# A helical minibinder against an archaeal 5'-deoxynucleotidase

A single phenylalanine, the only aromatic residue of the site, sits in a short loop of the target between two helical stretches. The target is 5'-deoxynucleotidase from an archaeon of the Thermoproteota, an enzyme family that removes the phosphate from deoxynucleoside monophosphates. All structures and binding effects described here are computed estimates, and only experiments could confirm them.

Target sequence: MNTLDFLLKAYEIKELKRSGWVKKVNIVEAETVASHVFGMLFIASLFFDDPELYKLIILHDLHEVIIGDLMPEEKFSGIEKTEYDAFLKLIQNLDEDKKKELIELFKRSQESQILKEIDKLDMAIQALYYKNRGYPKEKLEEFILSAEKYIKSPNLRKILEEVKERFEK

Starting binder, the first reference: SKEKRELRLKKLKTMMKVYIKIQAIDDEVKDEAEEIMNELIYAIENGASKEIYRKLLEEFIKLLNLPEDPIKKLLDELDKVEEEEDQ

The predicted pose of the binder on its target:
Amino acid sequence: MNTLDFLLKAYEIKELKRSGWVKKVNIVEAETVASHVFGMLFIASLFFDDPELYKLIILHDLHEVIIGDLMPEEKFSGIEKTEYDAFLKLIQNLDEDKKKELIELFKRSQESQILKEIDKLDMAIQALYYKNRGYPKEKLEEFILSAEKYIKSPNLRKILEEVKERFEK
Amino acid sequence: SKEKRELRLKKLKTMMKVYIKIQAIDDEVKDEAEEIMNELIYAIENGASKEIYRKLLEEFIKLLNLPEDPIKKLLDELDKVEEEEDQ
Repeated sequence: MNTLDFLLKAYEIKELKRSGWVKKVNIVEAETVASHVFGMLFIASLFFDDPELYKLIILHDLHEVIIGDLMPEEKFSGIEKTEYDAFLKLIQNLDEDKKKELIELFKRSQESQILKEIDKLDMAIQALYYKNRGYPKEKLEEFILSAEKYIKSPNLRKILEEVKERFEK
Repeated sequence: SKEKRELRLKKLKTMMKVYIKIQAIDDEVKDEAEEIMNELIYAIENGASKEIYRKLLEEFIKLLNLPEDPIKKLLDELDKVEEEEDQ
């Protein structure tokens, strides 16, 4: 197997719907995981001059083409090892030097506090976007509350507070 | 409680589904593993003896050639399902 086989499998991320919008808000044409990753890159590029962070964002959800985008209540104890094993399966046929590089980046992406904050902010902005498109506020509120729990960075916090203010209007 | 047992069973099924996606070497093994999983879940739901559904789990483990860590996690989760049955 070769690089193209990897790319074709990874490209499924462009079709994988974000489970939260589908299952909790009943949005049929929900954004994809790839769309979410692109949104995170908007936020990262505006607030951080850090090309390594961009690489982490690009990779952090790729394992979901193997196991899907599991809802929090579907996750079981030790899921982090399973997510790692899914990533290993995804990259298994790349050459050893490339595999080592991607494994390091994936591990760092799972440990990055700022990536997690960006992830949550993208989710909160997307929830506001859906509210403005007419989806029910009460179903979207949990995504705002979830983001509130994690975002500490002053720059990101400022945006989150603006999201919250507009979400209530 | 019945609600806790249902939650544990859903987590067991999710765990089995994920291991099929990671470990199955081809579509034939995938389909066979899904059949065993469905039989195991059905057996538990319908009150089959522990011997019956634990044998199905052993067949699942063998078919997928699961490594040690997934085996341990599956057995631990099945133990939790059984504990809820006894309450």

The phenylalanine is Phe76 of the target. Around it lay the target's Ile66, Ile67 and Leu70, the acidic pair Glu73 and Glu74, and a helical face carrying Lys81, Thr82, Asp85, Ala86 and Lys89. The 87-residue binder met this surface mainly with its helix 1, through Thr14, Met15, Val18, Lys21 and Ile22. Its helix 4 contributed Lys73, next to the target's Gly78.

## 1. Y19M, K21Y and I22T

Predicted binding to the target under these three helix 1 swaps was severely impaired, and the reference stayed as it was. In the reference, the binder's Ile22 packed against Ile67 and Ala86, Lys21 lay on Ile66 and Ile67, and Tyr19 made slight contact with Phe76 and Thr82. The mutant gave no trustworthy binding arrangement, so its new contacts cannot be compared. One plausible factor is that Thr22 was smaller and more polar than the isoleucine it replaced beside nonpolar residues.

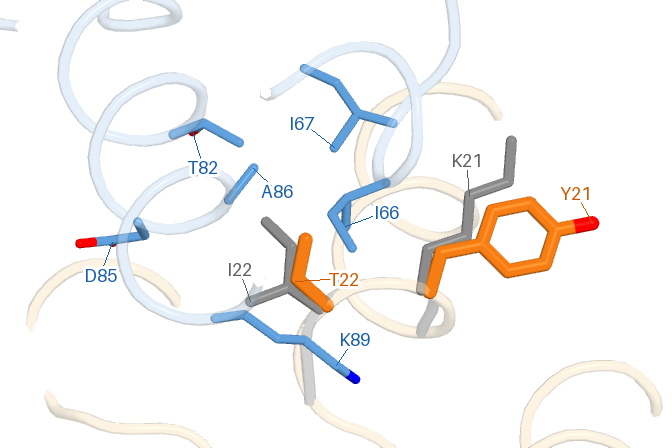
Close-up of I22T and K21Y laid onto the earlier design's pose, with the old side chains gray, the new ones orange and target residues Ile66, Ile67, Thr82, Asp85, Ala86 and Lys89 blue. Dashes in these pictures mark polar contacts in a single prediction; the text goes by what most predictions agree on, which may be fewer bonds.

## 2. M15P and A24L

As a variant of the reference, the mutant with these two swaps was predicted to be a far weaker binder, and it was set aside. Met15, in helix 1, had packed on the target's Phe76, while Ala24, in the loop after that helix, only grazed Lys89. Again the model found no reliable pose to inspect. Proline is a poor fit within a helix, so M15P may have disturbed the very segment that carried most of the interface.

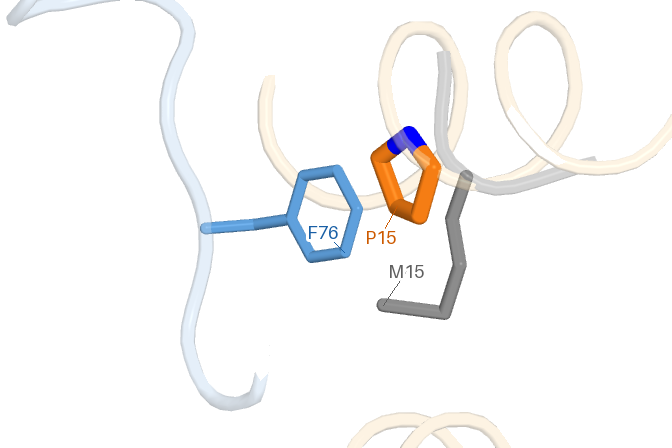
Close-up of M15P, with target residue Phe76 drawn.

## 3. P70N and E77Q

These two helix 4 swaps likely favored complex formation, and the mutant became the new reference. Neither position had a steady contact with the target before or after the change. The differences appeared on helix 1, where the binder's Thr14 now packed on Leu70 and Val18 on Thr82. The contacts at the swapped residues therefore do not explain the predicted gain, and it cannot be assigned to either swap.

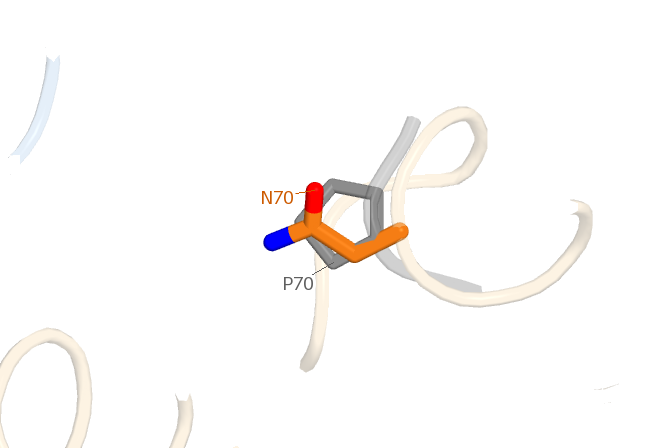
Close-up of P70N, with no target residue close enough to be drawn.

## 4. L7H and K11S

The mutant carrying both swaps was probably much looser than the reference, which was kept. Near the start of helix 1, Leu7 had packed on the target's Glu73, and His7 made only faint contact there. Lys11 had lightly touched Glu73, Glu74, Lys75 and Phe76, whereas Ser11 touched nothing steadily. Serine is short and uncharged, so the swap probably gave up a favorable positive charge near the two glutamates.

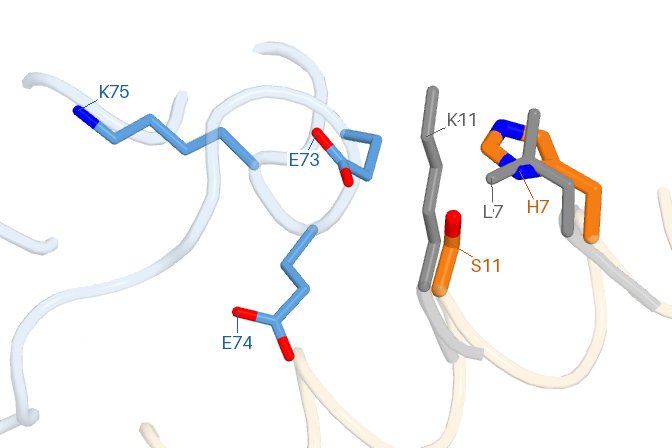
Close-up of K11S and L7H, with target residues Glu73, Glu74 and Lys75 drawn.

## 5. M15W and Y19M

Carrying these two swaps, the binder was probably weaker than the reference, which remained in place. Trp15 still packed on the target's Phe76, as Met15 had. Met19 kept a slight contact with Thr82 but lost the one Tyr19 had made with Phe76. Nearby, Thr14 gained packing on Phe76 while Val18 lost its packing on Thr82. The bulk of tryptophan may have shifted its neighbors, though the pair leaves the cause open.

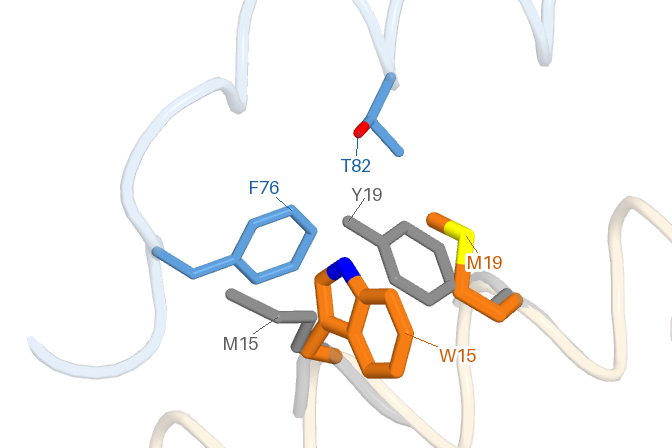
Close-up of M15W and Y19M, with target residues Phe76 and Thr82 drawn.

## 6. M15Q and V18S

In terms of binding the target, these two swaps presumably made the binder inferior to the reference, so neither was adopted. Gln15 went on packing against Phe76, and Thr14 joined it there. Val18 had packed on Ile67, Phe76 and Thr82 of the target, but Ser18 held only Phe76. Both new side chains were polar, which probably suited this largely nonpolar patch less well.

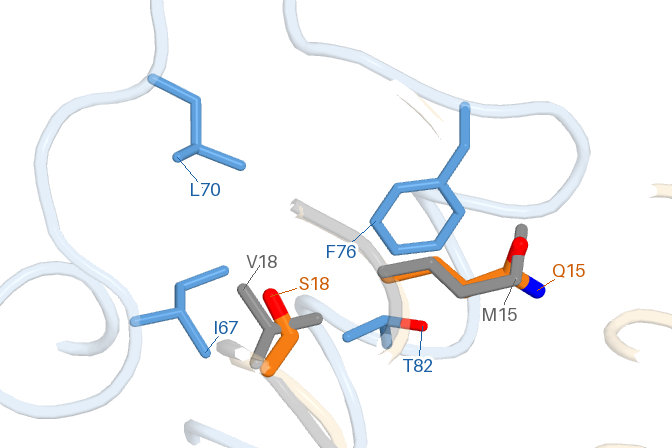
Close-up of V18S and M15Q, with target residues Ile67, Leu70, Phe76 and Thr82 drawn.

## 7. I22S and K73I

Predicted binding under this pair of swaps was severely impaired, and the reference did not change. Ile22 had packed on Ile67, Thr82, Asp85 and Ala86, with its backbone hydrogen-bonded to Lys89. Ser22 kept only loose contacts and lost that bond. On helix 4, Ile73 touched the target as lightly as Lys73 had. New packing by the binder's Val18 and Tyr19 did not make up the difference, probably because serine was too small and polar to fill the place of isoleucine.

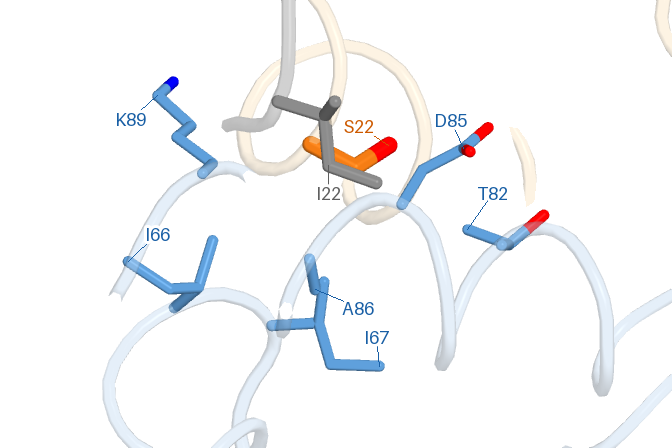
Close-up of I22S, with target residues Ile66, Ile67, Thr82, Asp85, Ala86 and Lys89 drawn.

## 8. T14I and K73L

As a variant of the reference, this mutant was predicted to be about equally effective, and it was not carried forward. Thr14 had packed on the target's Leu70 and Glu74, and Ile14 packed on Glu74 and Phe76 instead. Leu73 settled on Gly78, where Lys73 had made only light contact, and the binder's Asp69 gained packing on Lys81. Trading one nonpolar neighbor for another at position 14 may have left little net change.

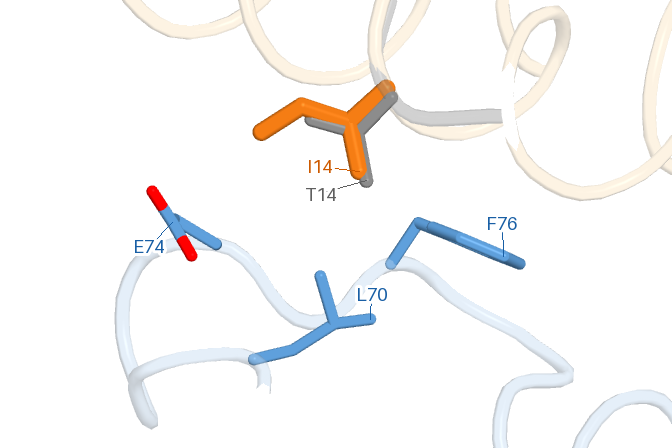
Close-up of T14I, with target residues Leu70, Glu74 and Phe76 drawn.

## 9. K10D and K21V

These two helix 1 swaps likely disfavored complex formation strongly, and the reference was retained. Lys10 had packed on the target's Glu74, and Asp10 had no steady contact. Val21 stayed on Ile66 but lost both Ile67 and the backbone hydrogen bond to Lys89, while Ile22 lost its packing on Ala86. K10D put a negative charge near an acidic residue, a likely source of repulsion, although the share of each swap is unknown.

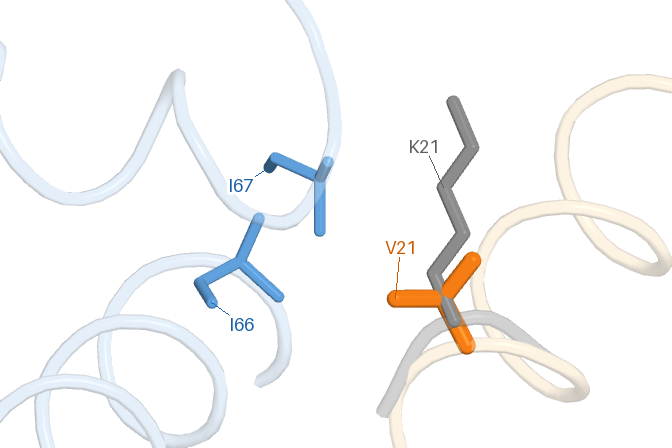
Close-up of K21V, with target residues Ile66 and Ile67 drawn.

## 10. K21R and A24S

With these two swaps, the mutant was probably indistinguishable from the reference, which stayed. Arg21 packed on Ile66 and Ile67 just as Lys21 had. It gave up the backbone hydrogen bond to Lys89, but its side chain formed one with the backbone of Ile67. Ser24 grazed Lys89 much as Ala24 had. Arginine, like lysine, is long and positively charged, which probably explains why so little changed.

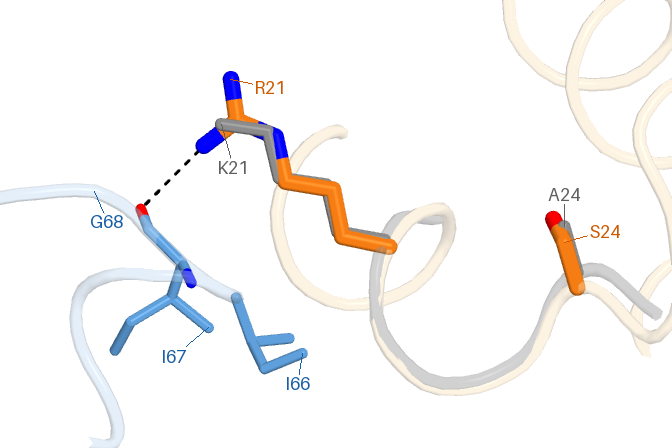
Close-up of K21R and A24S, with target residues Ile66, Ile67 and Gly68 drawn.

## 11. M37K, K73H and D76E

Carrying these three swaps, the binder was probably stronger than the reference, and the mutant took its place. Lys37, on helix 2, and Glu76, on helix 4, had no steady target contact, and neither had their predecessors. At position 73, lysine's faint touch gave way to a histidine that packed on Ser77 and Gly78, with its side chain hydrogen-bonded to the backbone of Ser77. Elsewhere, Lys11 gained Lys75 and Thr14 gained Phe76, while Lys21 loosened from Ile67. The polar ring of His73 is a plausible contributor, but the swaps were never separated.

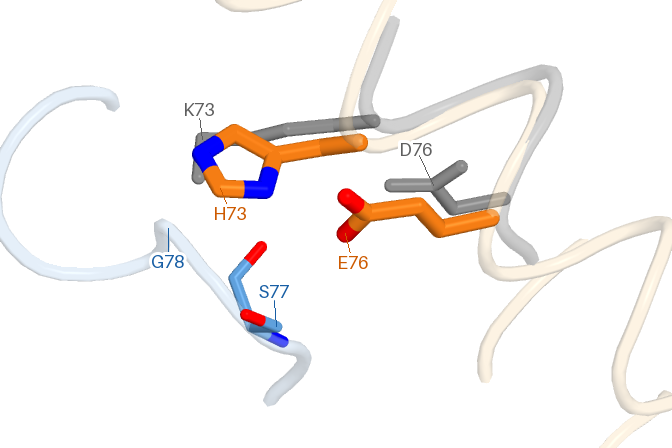
Close-up of K73H and D76E, with target residues Ser77 and Gly78 drawn.

## 12. K21E and H73Q

In terms of binding the target, this pair of swaps presumably left the binder on par with the reference, and it was not adopted. Glu21 packed on Ile66 and regained a backbone hydrogen bond to Lys89, where Lys21 had made only light contacts. Gln73 lost the firm packing and hydrogen bond of His73, keeping a loose touch on Phe76, Ser77 and Gly78. The closer fit at one position may have offset the looser fit at the other.

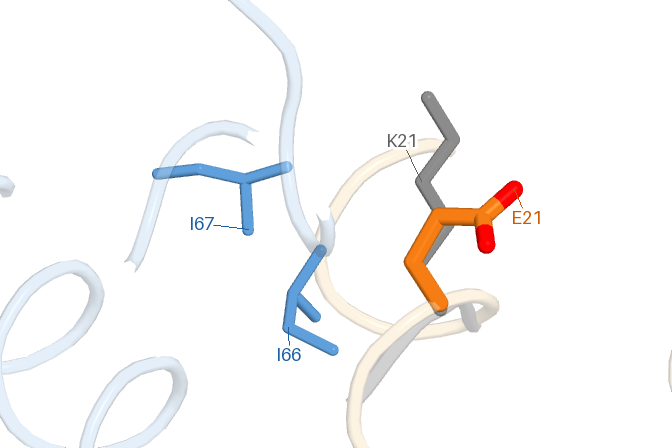
Close-up of K21E, with target residues Ile66 and Ile67 drawn.

## 13. I22A and H73F

Predicted binding under these two swaps was severely impaired, and the reference was unchanged. Ala22 kept the backbone hydrogen bond to Lys89 but lost the side-chain packing of Ile22 on Ile67, Asp85 and Ala86. Phe73 still packed on Ser77 and Gly78, without histidine's hydrogen bond. The binder's Leu7, Lys10 and Lys11 also lost their packing on Glu73, Glu74 and Lys75. Alanine was probably too small to cover the surface that isoleucine had covered.

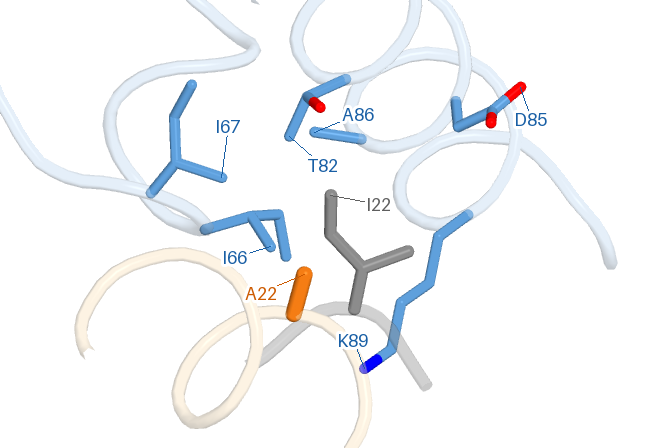
Close-up of I22A, with target residues Ile66, Ile67, Thr82, Asp85, Ala86 and Lys89 drawn.

## 14. K21M, I22V and H73M

As a variant of the reference, the mutant with these three swaps was predicted to be a weaker binder, and it went no further. Met21 packed on Ile66 and made a backbone hydrogen bond to Lys89. Val22 kept Asp85, Ala86 and its own backbone bond to Lys89, but lost Ile67. Met73 barely met Ser77, and two helix 1 contacts, Lys11 on Lys75 and Thr14 on Phe76, disappeared. Methionine cannot replace the side-chain hydrogen bond of His73, which may account for part of the loss.

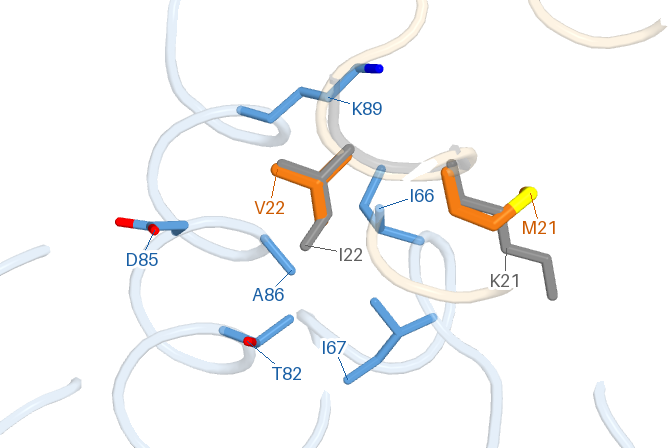
Close-up of I22V and K21M, with target residues Ile66, Ile67, Thr82, Asp85, Ala86 and Lys89 drawn.

## 15. V18A and Q23F

These two helix 1 swaps likely favored complex formation, and the mutant became the reference. Ala18 kept Ile67 but gave up the packing of Val18 on Phe76 and Thr82. Gln23 had made no steady contact, whereas Phe23 packed on Asp85, and the binder's Asn70 now hydrogen-bonded to that same aspartate. Thr14 lost Glu74, and Ile22 lost its backbone bond to Lys89. The larger Phe23 may have added useful contact area, but the gain belongs to the pair.

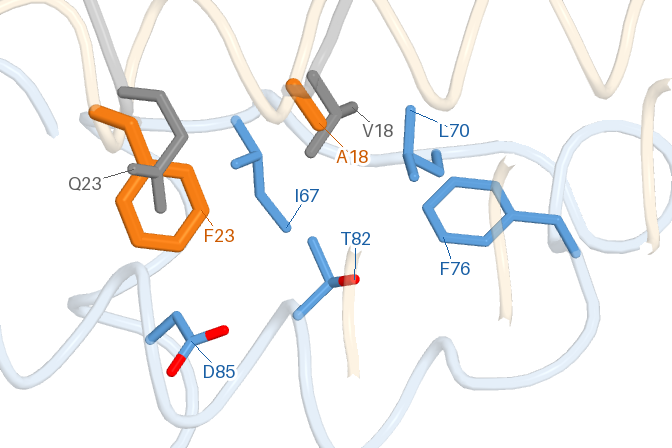
Close-up of V18A and Q23F, with target residues Ile67, Leu70, Phe76, Thr82 and Asp85 drawn.

## 16. D69E and E76Y

The mutant with these two helix 4 swaps was probably tighter than the reference, and it was carried forward. Asp69 had only brushed the target's Lys81, while Glu69 packed on it. Glu76 had touched Ser77 lightly, and Tyr76 packed there. Around them, Met15 gained packing on Ser77, Asn70 a hydrogen bond to Lys81, and His73 one to Ser77. Glutamate kept the negative charge on a longer side chain, which probably suited the lysine, though Tyr76 may have mattered as much.

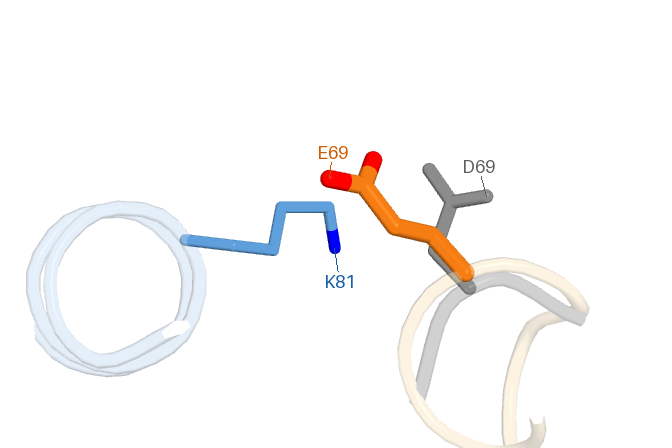
Close-up of D69E, with target residue Lys81 drawn.

## 17. A18T and I22V

Carrying these two swaps, the binder was probably weaker than the reference, which was kept. Thr18 held Ile67 and added Phe76. Val22 kept Asp85 and Ala86 but lost Ile67 and Thr82. Backbone hydrogen bonds to Lys89 appeared at positions 21 and 22, while Gln77 lost its side-chain bond to the backbone of Ser77. The smaller valine probably covered less of the target than isoleucine had, and the added contacts did not compensate.

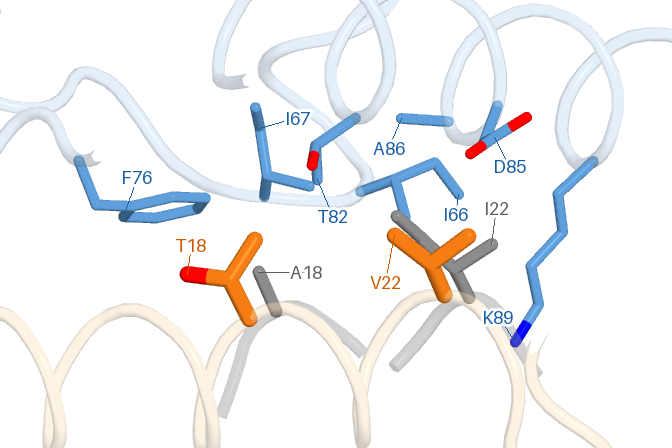
Close-up of I22V and A18T, with target residues Ile66, Ile67, Phe76, Thr82, Asp85, Ala86 and Lys89 drawn.

## The final design

The best design overall was the D69E and E76Y mutant, predicted to bind far better than the starting binder. Whether it binds in reality is unknown.

Final binder sequence: SKEKRELRLKKLKTMMKAYIKIFAIDDEVKDEAEEIKNELIYAIENGASKEIYRKLLEEFIKLLNLPEENIKHLLYQLDKVEEEEDQ

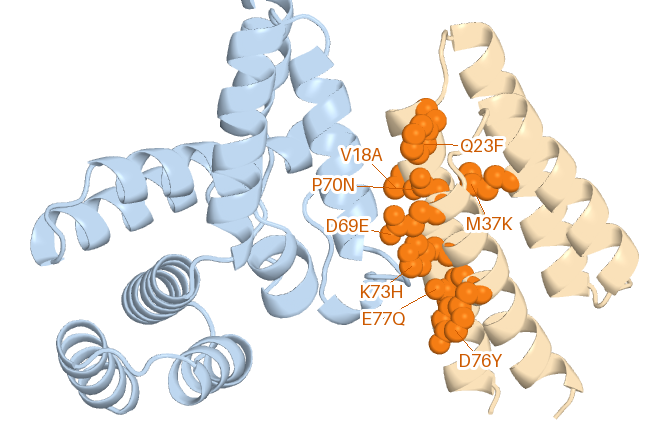
The whole final complex, with the target pale blue, the binder pale orange and the side chains that differ from the start shown as orange spheres.

## What this target wants from a binder

The predictions favored a nonpolar helix 1 face bordered by charged and polar contacts. Position 22 gave the most consistent signal: isoleucine packed on Ile67, Thr82, Asp85 and Ala86, and every mutant with threonine, serine, alanine or valine there was predicted to be weaker, though always alongside other swaps. Position 15 favored methionine against Phe76, since proline, tryptophan and glutamine all appeared in weaker mutants. Position 18 accepted a small nonpolar alanine when Phe23 came with it, while serine and threonine appeared in losing pairs.

Near Glu73 and Glu74, the predictions favored keeping Lys10 and Lys11 and avoiding an acidic residue at position 10. Position 21 was more tolerant, with arginine and glutamate both found in mutants on par with their references.

On helix 4, the favored set was Glu69 facing Lys81, Asn70 hydrogen-bonding to Lys81 and Asp85, and His73, Tyr76 and Gln77 gathered around Ser77. These residues arrived in groups, so their separate worth remains uncertain. Position 73 was also less strict than it looks, because glutamine there, paired with K21E, cost nothing overall. The safest course is to preserve Ile22 and Met15, keep proline out of helix 1, and match charge to charge at the edges.